# Shaping a nanobody against a phosphopantetheinyl transferase

A phenylalanine stood out among the strand residues of this site, offering a broad aromatic ring in the company of smaller hydrophobic, polar and charged side chains. The target was a 4'-phosphopantetheinyl transferase domain-containing protein from Eubacteriales, possibly a single domain of it, and the binder was a 119-residue nanobody. Every structure and binding outcome here was computed, with no experiment to back it.

Target sequence: MTGIDVADVNRIERLLKYNPTFLDSLFCAEEKEYLALRGNNPETIAEFLSLKEAALKALDAREKSDGYSLVEVRVLPNGRHGLVLKGEFRDKKVSASIFHTENNAVAVAETAEN

Starting nanobody: QVQLVESGGGLVQAGGSLRLSCAASGSIGSINVMGWYRQAPGKQRELVAAITRRGATNYADSVKGRFTISRDNAKNTVYLQMNSLKPGDTAVYYCNLIKLDGDRTYDYWGQGTQVTVSS

In silico complex, binder last:
């Protein structure tokens, strides 16, 4: 299955300014640590968010209340993004690609077919 | 190296429908996303809808249920069916293609087509 998500960097920037606690609801401690090392810049946050959302869509899990805790983003040594799947998804395989426009992060995620 | 040609814009009464088309030519790559963005005067360009080659879609909340994106991979053409149009949908609509080539992303934009919804 394939999932896509588009995250608006300017919207993320506004959320950080007015309601920064949104990071706590979306990201685990390890993810937040990496984001903090990058200065919580809205571009990196948009990348992480779009990747998590695209993966949940590809897993057909966008309505799960704990979905964000089951998909974690990591940045690999080569700079590419990887996904760590947990809980009921720990044995699934999801690949993802990240694209950019001037103001958006665009993530596409794919599962192995049934 | 990628050219995008939009068509289908125009003037329509509120409640009406329009269908936008955008044909891509050139080297669009095997890994790409096509979509539509819009920009009203004095506002930032915003996503309307995006679609992958395999047909996965993403819609802005403001258009869900009213707009439908589709694509014809044989023609490298993306479509936006816009139903139940409102004056707030008035904007220039831009076709977008993004592709991944190696580790680099490239984005391309059409010249835009005006959509005007009168009350």
């Amino acid at each position: 299955m394939t999932g896509i998500d588009v995250a608006d960097v300017n919207r993320i920037e506004r959320l950080l300014k007015y309601n920064p606690t949104f990071l706590d609801s979306l990201f685990c401690a390890e993810e937040k640590e990496y984001l903090a090392l990058r200065g919580n810049n809205p571009e990196t946050i948009a990348e992480f968010l779009s990747l998590k959302e695209a993966a949940l869509k590809a897993l057909d899990a966008r309505e799960k209340s704990d979905g964000y805790s089951l998909v974690e983003v990591r940045v690999l040594p080569n700079g590419r993004h990887g996904l760590v799947l947990k809980g009921e998804f720990r044995d699934k395989k999801v690949s993802a690609s990240i694209f950019h426009t001037e103001n958006n992060a665009v993530a596409v995620a794919e599962t192995a077919e049934n | 190296q990628v050219q995008l040609v939009e068509s289908g814009g125009g003037l329509v009464q509120a409640g009406g429908s329009l269908r936008l088309s955008c044909a891509a030519s050139g080297s669009i790559g095997s890994i790409n996303v096509m979509g539509w963005y819009r920009q009203a005067p004095g506002k930032q360009r915003e996503l309307v809808a995006a679609i992958t080659r395999r047909g996965a879609t993403n819609y802005a909340d403001s258009v869900k249920g009213r707009f439908t994106i589709s694509r014809d991979n044989a023609k490298n053409t993306v479509y936006l069916q816009m139903n139940s149009l409102k004056p707030g949908d008035t904007a220039v609509y831009y076709c977008n293609l993004i592709k991944l080539d190696g580790d680099r992303t490239y984005d391309y934009w059409g010249q835009g087509t005006q959509v005007t919804v009168s009350s």

Numbering runs sequentially along each chain and follows no antibody scheme. In the starting model that ring, the target's Phe99, was surrounded by the binder's Ile31 and Val33 from CDR1 and Ile98, Leu100 and Thr105 from CDR3. The binder's CDR2 lay over the target's Thr2, Ile4 and Val108. All mutations were in the binder, and each candidate was compared with its parent, the best design up to that point.

## 1. A56S and N58Y

With A56S and N58Y, the binder was predicted to hold the target far less firmly. In CDR2, Ala56 had rested against the target's Thr2, while Asn58 had brushed its Ile4, Asp5, Val6 and Lys57. The candidate could not be placed reliably. Either the added hydroxyl or the bulky ring could have been responsible, and the starting design remained the parent.

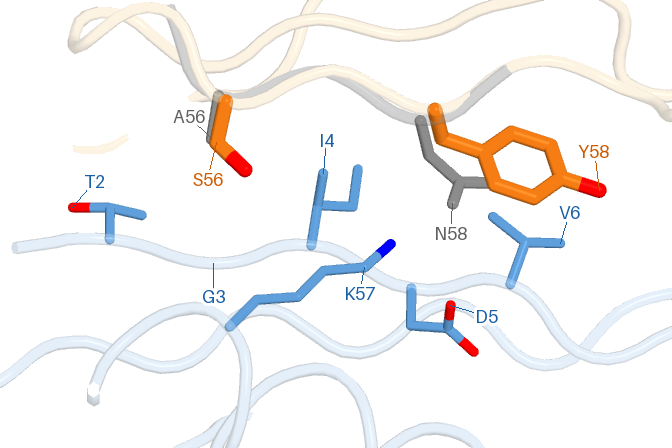
N58Y and A56S near target Thr2, Ile4, Val6 and Lys57, with old side chains gray, new ones orange and target residues blue. Only one of the repeated predictions is pictured each time, with dashes for its possible hydrogen bonds; a bond that most other predictions lack is treated as absent in the text.

## 2. N58D and D107S

Relative to the parent, N58D with D107S was predicted to bind much worse. The pair added a negative charge in CDR2 and removed one in CDR3, where Asp107 had grazed the target's His100, Thr101 and Glu102. No trustworthy complex emerged, and such light original contacts did not explain the drop.

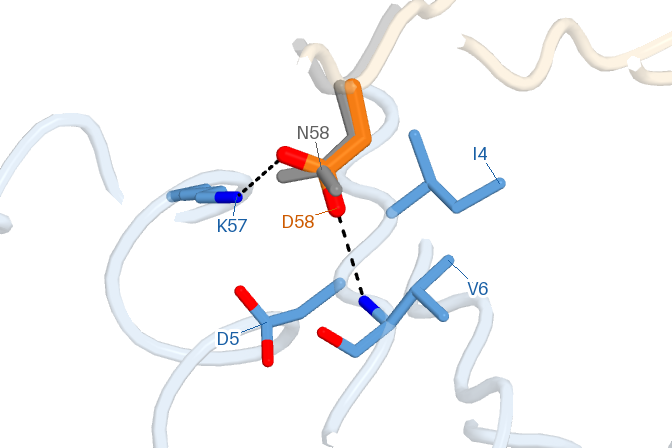
N58D beside target Ile4, Asp5, Val6 and Lys57.

## 3. T57H and N96Y

Judged against the parent, the T57H and N96Y candidate had a far looser predicted hold. The binder's Thr57 in CDR2 had only skimmed the target's Ile4, and Asn96 in CDR3 the target's Thr101. Both became aromatic, and the binding arrangement turned uncertain. Crowding was a plausible cause, though it could not be assigned to either ring.

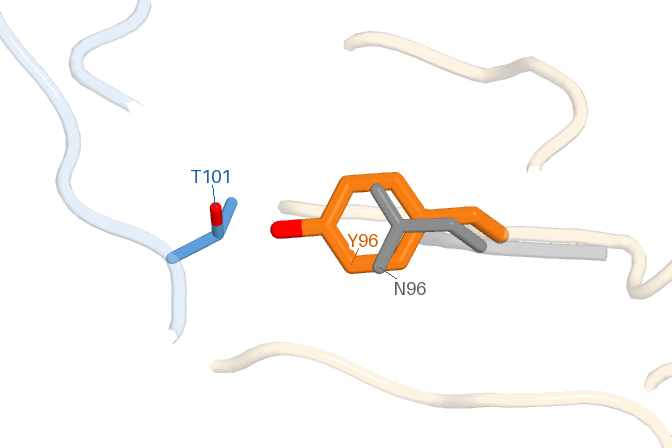
N96Y beside target Thr101.

## 4. R54S, N58Y and K99D

The candidate carrying R54S, N58Y and K99D was expected to bind much less tightly than the parent. It gave up the salt bridge from CDR2's Arg54 to the target's Glu110, brought back tyrosine at binder position 58, and reversed a CDR3 charge at the fringe of the target's Phe99. With no dependable model of the complex, these effects could not be separated.

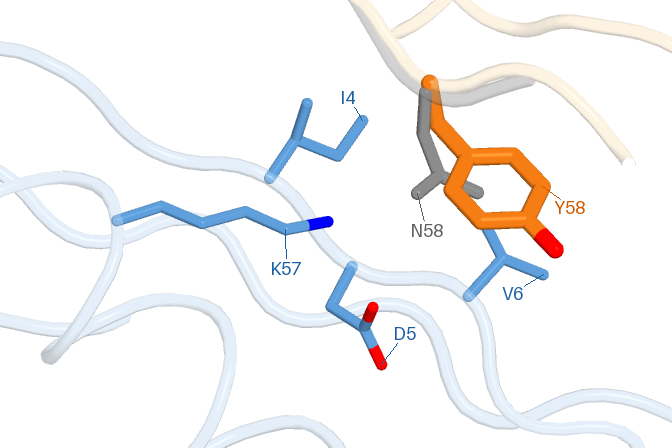
N58Y near target Ile4, Asp5, Val6 and Lys57, with the candidate laid onto the parent's pose.

## 5. T57S, N58Q and I98K

For T57S, N58Q and I98K together, the computed effect on binding was strongly unfavorable. The CDR2 mutations were conservative, but the binder's Ile98 had nestled against the target's Phe99 and Val106. A lysine charge is costly among such nonpolar groups, which made it a reasonable, unproven suspect for the loss of a well-defined complex.

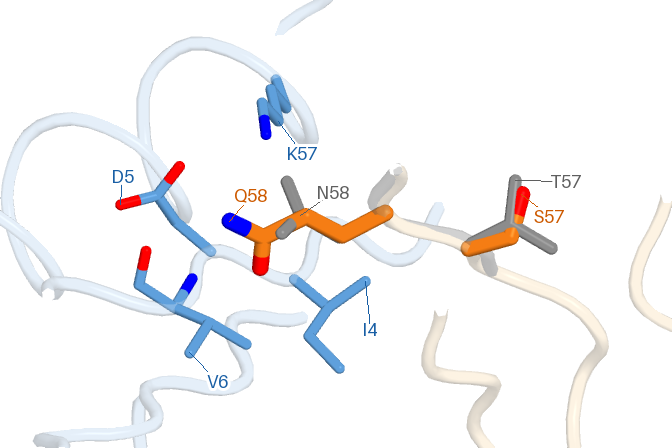
N58Q and T57S near target Ile4, Val6 and Lys57, with the candidate laid onto the parent's pose.

## 6. T105S

With T105S, the binder was predicted to hold the target more firmly. Thr105 in CDR3 had leaned on the target's Phe99, whereas serine formed a hydrogen bond to the backbone of the target's His100. Removing the methyl group may have freed the hydroxyl to reach that partner. Elsewhere, the binder's Val33 gained contact with the target's Val106, and Asn58 settled against the target's Val6. This candidate became the parent.

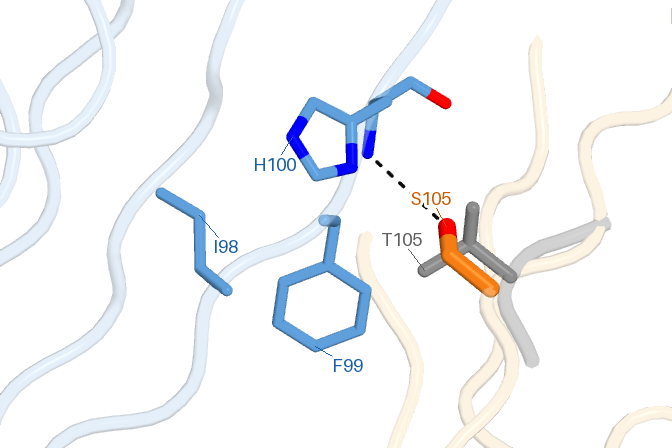
T105S beside target Ile98, Phe99 and His100.

## 7. S105A

Relative to the new parent, S105A was expected to bind far worse. Alanine is serine without the hydroxyl, so its side chain could not bond to the target's His100 backbone, and the binder no longer had a reliable placement. So large a response to so small a change suggested that the hydroxyl helped anchor CDR3.

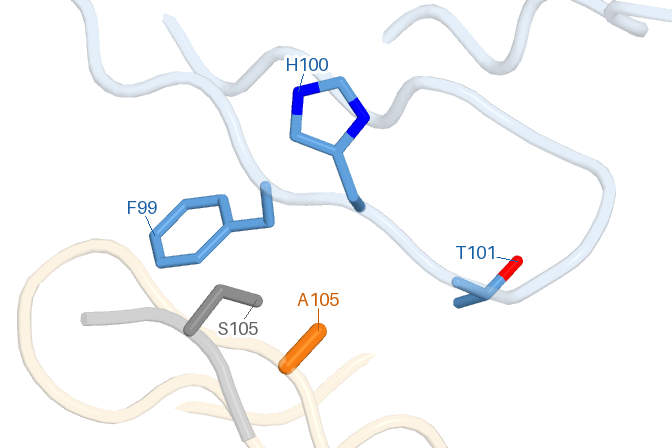
S105A beside target Phe99, His100 and Thr101.

## 8. S105L

The modelled hold of the S105L candidate was much looser than the parent's. Leucine offered more nonpolar surface near the target's Phe99 but no partner for the His100 backbone, and no credible complex resulted. Serine and threonine had both supported a defined interface, so this position appeared to need a small hydroxyl-bearing residue. Ser105 stayed.

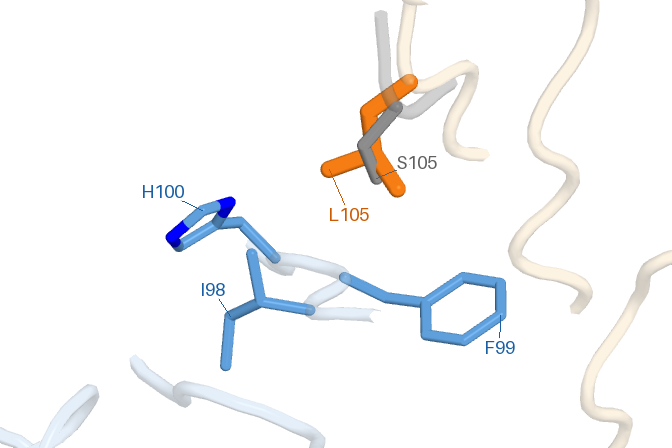
S105L near target Ile98, Phe99 and His100, with the candidate laid onto the parent's pose.

## 9. N32V, R54F and K99M

The N32V, R54F and K99M candidate was expected to bind far less tightly than the parent. In CDR1, Val32 made fuller contact with the target's Phe99 than asparagine had, but the binder's Ile31 and Val33 lost theirs. Phe54 only grazed the target's Thr2 and Glu110, with no salt bridge, and Met99 kept no lasting contact. The binder's Asn58 also slipped off the target's Val6. A new salt bridge from framework Arg45 to the target's Glu102 apparently could not offset these losses.

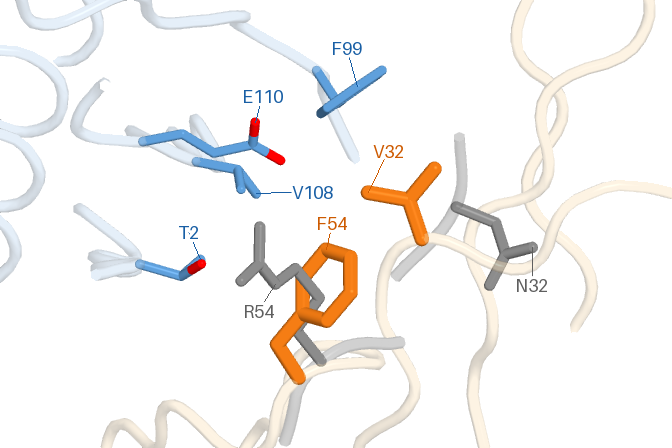
R54F and N32V near target Thr2, Phe99, Val108 and Glu110.

## 10. A56Q and T57V

The predicted verdict on A56Q with T57V was heavily unfavorable. Glutamine put a long polar chain where alanine had met the target's Thr2, and valine replaced a hydroxyl with a methyl near the target's Ile4. The candidate found no convincing position. Limited room around Ala56 was one possible reading, although the valine could also have contributed.

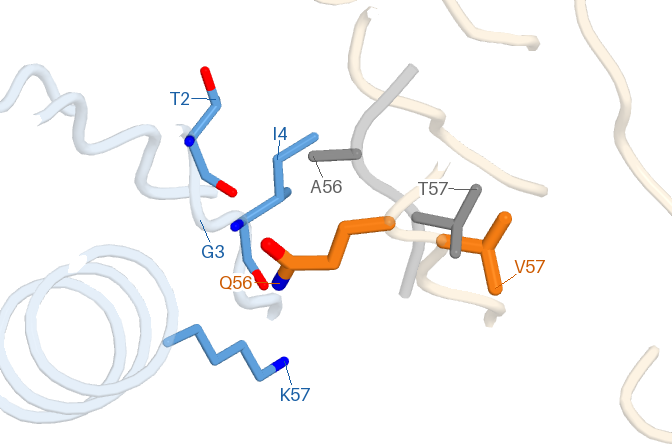
A56Q and T57V near target Thr2, Gly3, Ile4 and Lys57.

## 11. R54V, I98M and D103G

With R54V, I98M and D103G, the binder was predicted to hold the target less firmly. Met98 preserved the isoleucine's contacts with the target's Phe99, Thr101 and Val106, and Val54 lay against the target's Thr2. However, the salt bridges from Arg54 to the target's Glu110 and from CDR3's Asp103 to the target's Arg80 both disappeared, as did the binder's Val33 contact with Val106. The lost charge pairs may have mattered, but neither was tested alone here.

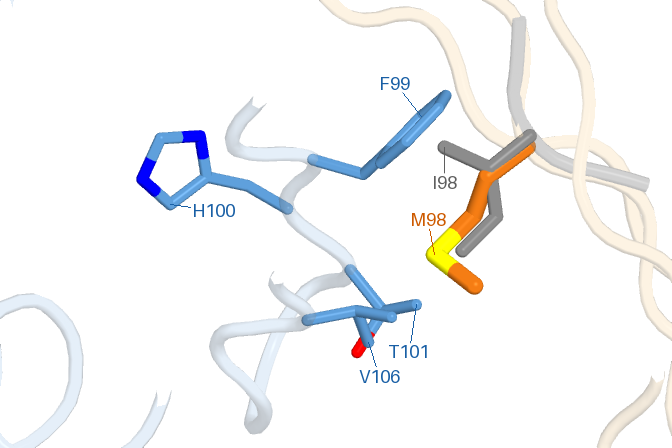
I98M beside target Phe99, His100, Thr101 and Val106.

## 12. I31Y and N58D

Relative to the parent, I31Y with N58D was predicted to bind better. Tyr31 stayed on the target's Phe99 and extended to its Ser97, adding a hydrogen bond there. Asp58 retained the parent's contact with the target's Ile4 and its hydrogen bond to the Val6 backbone. It also formed a salt bridge with the target's Lys57, at the price of lying near the like-charged Asp5.

Both mutations were carried forward, and neither could take sole credit. N58D had fared badly in candidate 2, so its effect seemed to depend on the accompanying residues.

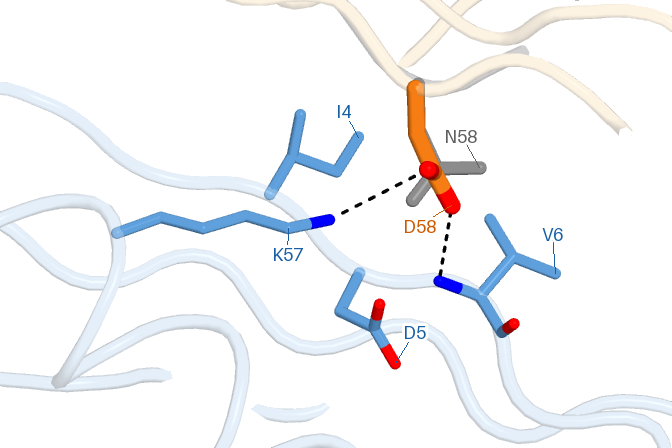
N58D beside target Ile4, Asp5, Val6 and Lys57.

## 13. A56T

Judged against this parent, the A56T candidate had a far looser computed hold. Threonine placed a branched, polar group where alanine's methyl had touched the target's Thr2, and the complex became poorly defined. As a lone mutation, it supported the inference from candidates 1 and 10 that this spot had little room to spare.

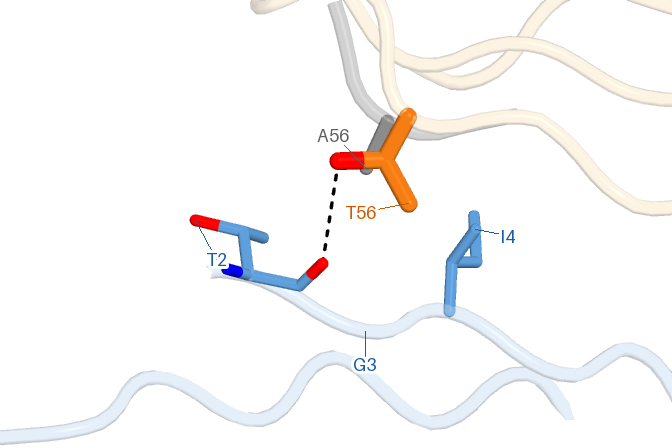
A56T beside target Thr2, Gly3 and Ile4.

## 14. D58P

The D58P candidate was expected to bind much less tightly than the parent. Proline could not reproduce the aspartate's salt bridge to the target's Lys57 and was a poor substitute for its hydrogen bond to the Val6 backbone. Its rigid ring may also have distorted the end of CDR2. No reliable structure was available to distinguish these causes.

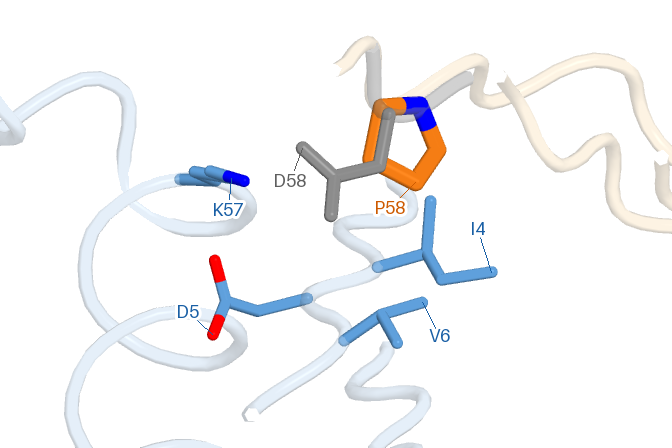
D58P near target Ile4, Asp5, Val6 and Lys57, with the candidate laid onto the parent's pose.

## 15. Y31V, I98V and D103E

For Y31V, I98V and D103E together, the predicted effect on binding was favorable. Val31 gave up the tyrosine's interactions with the target's Ser97, and Val98 no longer reached the target's Thr101 or Val106, yet both remained against Phe99. Glu103 kept the salt bridge to the target's Arg80 with a longer side chain.

The contacts alone did not explain the gain. Compact valines may have fitted the ring more comfortably, or glutamate may have reached its partner more easily. All three mutations passed into the next parent.

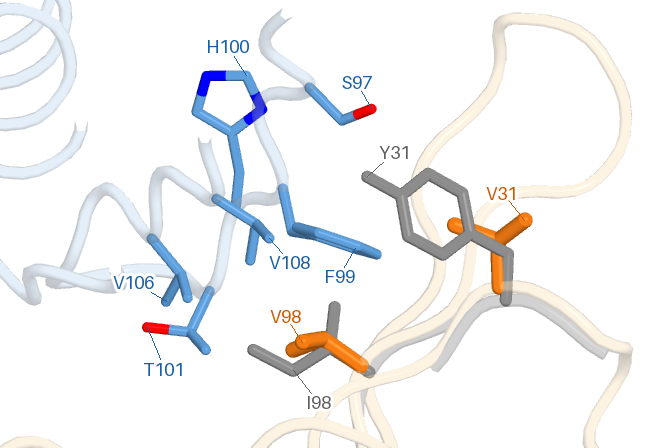
I98V and Y31V near target Ser97, Phe99, Thr101 and Val106.

## 16. T52Y

With T52Y, the binder's predicted grip was far weaker. Thr52 in CDR2 had fitted against the target's Ile4 and Val108. Tyrosine can suit hydrophobic neighbors, but here it was probably too large for the space, and the binder could not be placed with any certainty.

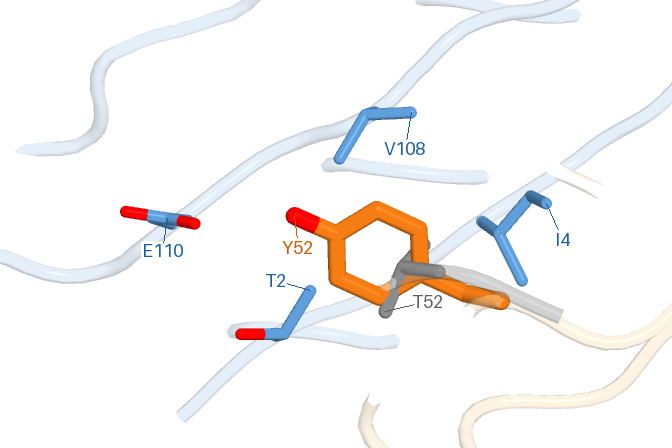
T52Y near target Thr2, Ile4, Val108 and Glu110.

## 17. A56K, T57N and D58M

Relative to the parent, A56K with T57N and D58M was predicted to bind much worse. The binder adopted a different orientation. Lys56 lay against the target's Phe99 instead of Thr2, Asn57 made no persistent contact, and Met58 met the target's Phe99 and Val108, abandoning the aspartate's bonds to Val6 and Lys57. These new contacts belonged to a displaced binder and seemed a poor exchange for the original CDR2 fit.

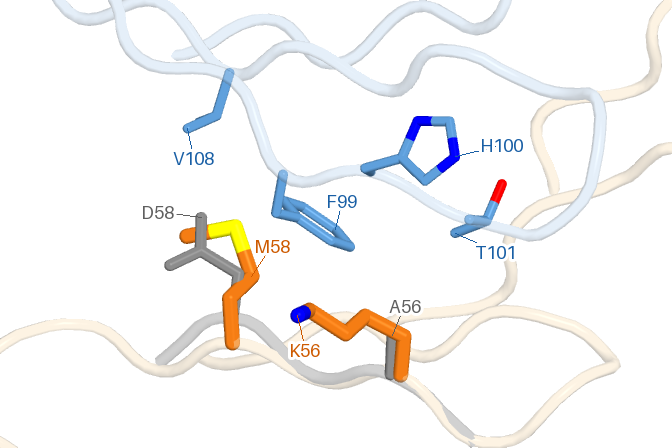
D58M and A56K near target Phe99, His100, Thr101 and Val108, with the parent laid onto the new pose.

## 18. R54F

Judged against the parent, the R54F candidate had a looser predicted hold. In this parent, Arg54 only brushed the target's Thr2 and Glu110, and phenylalanine made no stable contact at all. A broken salt bridge therefore could not explain the result. Arginine may have offered a looser electrostatic attraction, or simply suited an exposed position better than a hydrophobic ring.

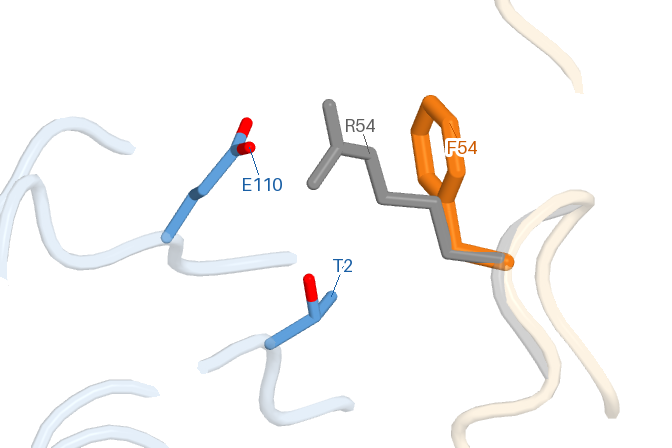
R54F near target Thr2 and Glu110.

## The resulting design

Candidate 15 was the best overall, with a confidently modelled interface and far better predicted binding than the start. Its net mutations were I31V, N58D, I98V, D103E and T105S.

Final nanobody: QVQLVESGGGLVQAGGSLRLSCAASGSIGSVNVMGWYRQAPGKQRELVAAITRRGATDYADSVKGRFTISRDNAKNTVYLQMNSLKPGDTAVYYCNLVKLDGERSYDYWGQGTQVTVSS

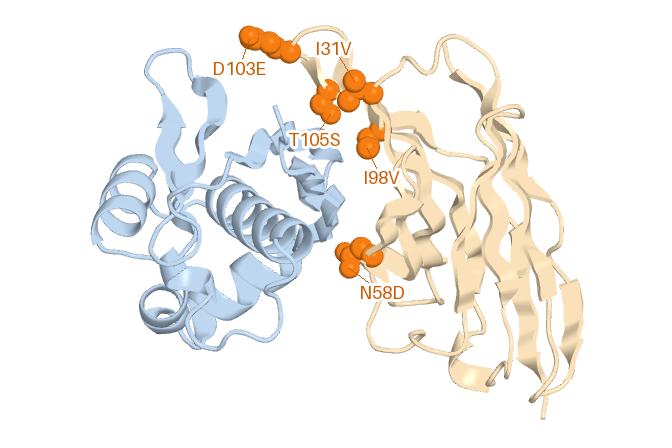
The whole final complex, with the target pale blue, the binder pale orange and side chains that differ from the start as orange spheres.

## What the predictions favored

The target's Phe99 was best served by aliphatic side chains: the binder's Val31, Val33, Val98 and Leu100. Beside them, the predictions favored serine at binder position 105, bonded to the target's His100 backbone, and an acidic residue at 103, paired with the target's Arg80.

In CDR2 they favored small residues, with Thr52 against the target's Ile4 and Val108 and Ala56 against its Thr2. The best designs had aspartate at binder position 58, engaging the target's Val6 backbone and Lys57, and arginine at 54 outperformed phenylalanine. The framework also took part, though these residues were never varied: Leu47 met the target's Val6, Trp109 its Thr101, and Gln44 its Asn10 and Arg14.

The clearest things to avoid were added bulk at binder positions 52 and 56, proline at 58, and loss of the hydroxyl at 105. Lysine at 98 and tyrosine at 58 were also suspect, but appeared only alongside other mutations. Overall, the predictions favored compact side chains against the target's hydrophobic strand residues, with precisely placed polar partners around them.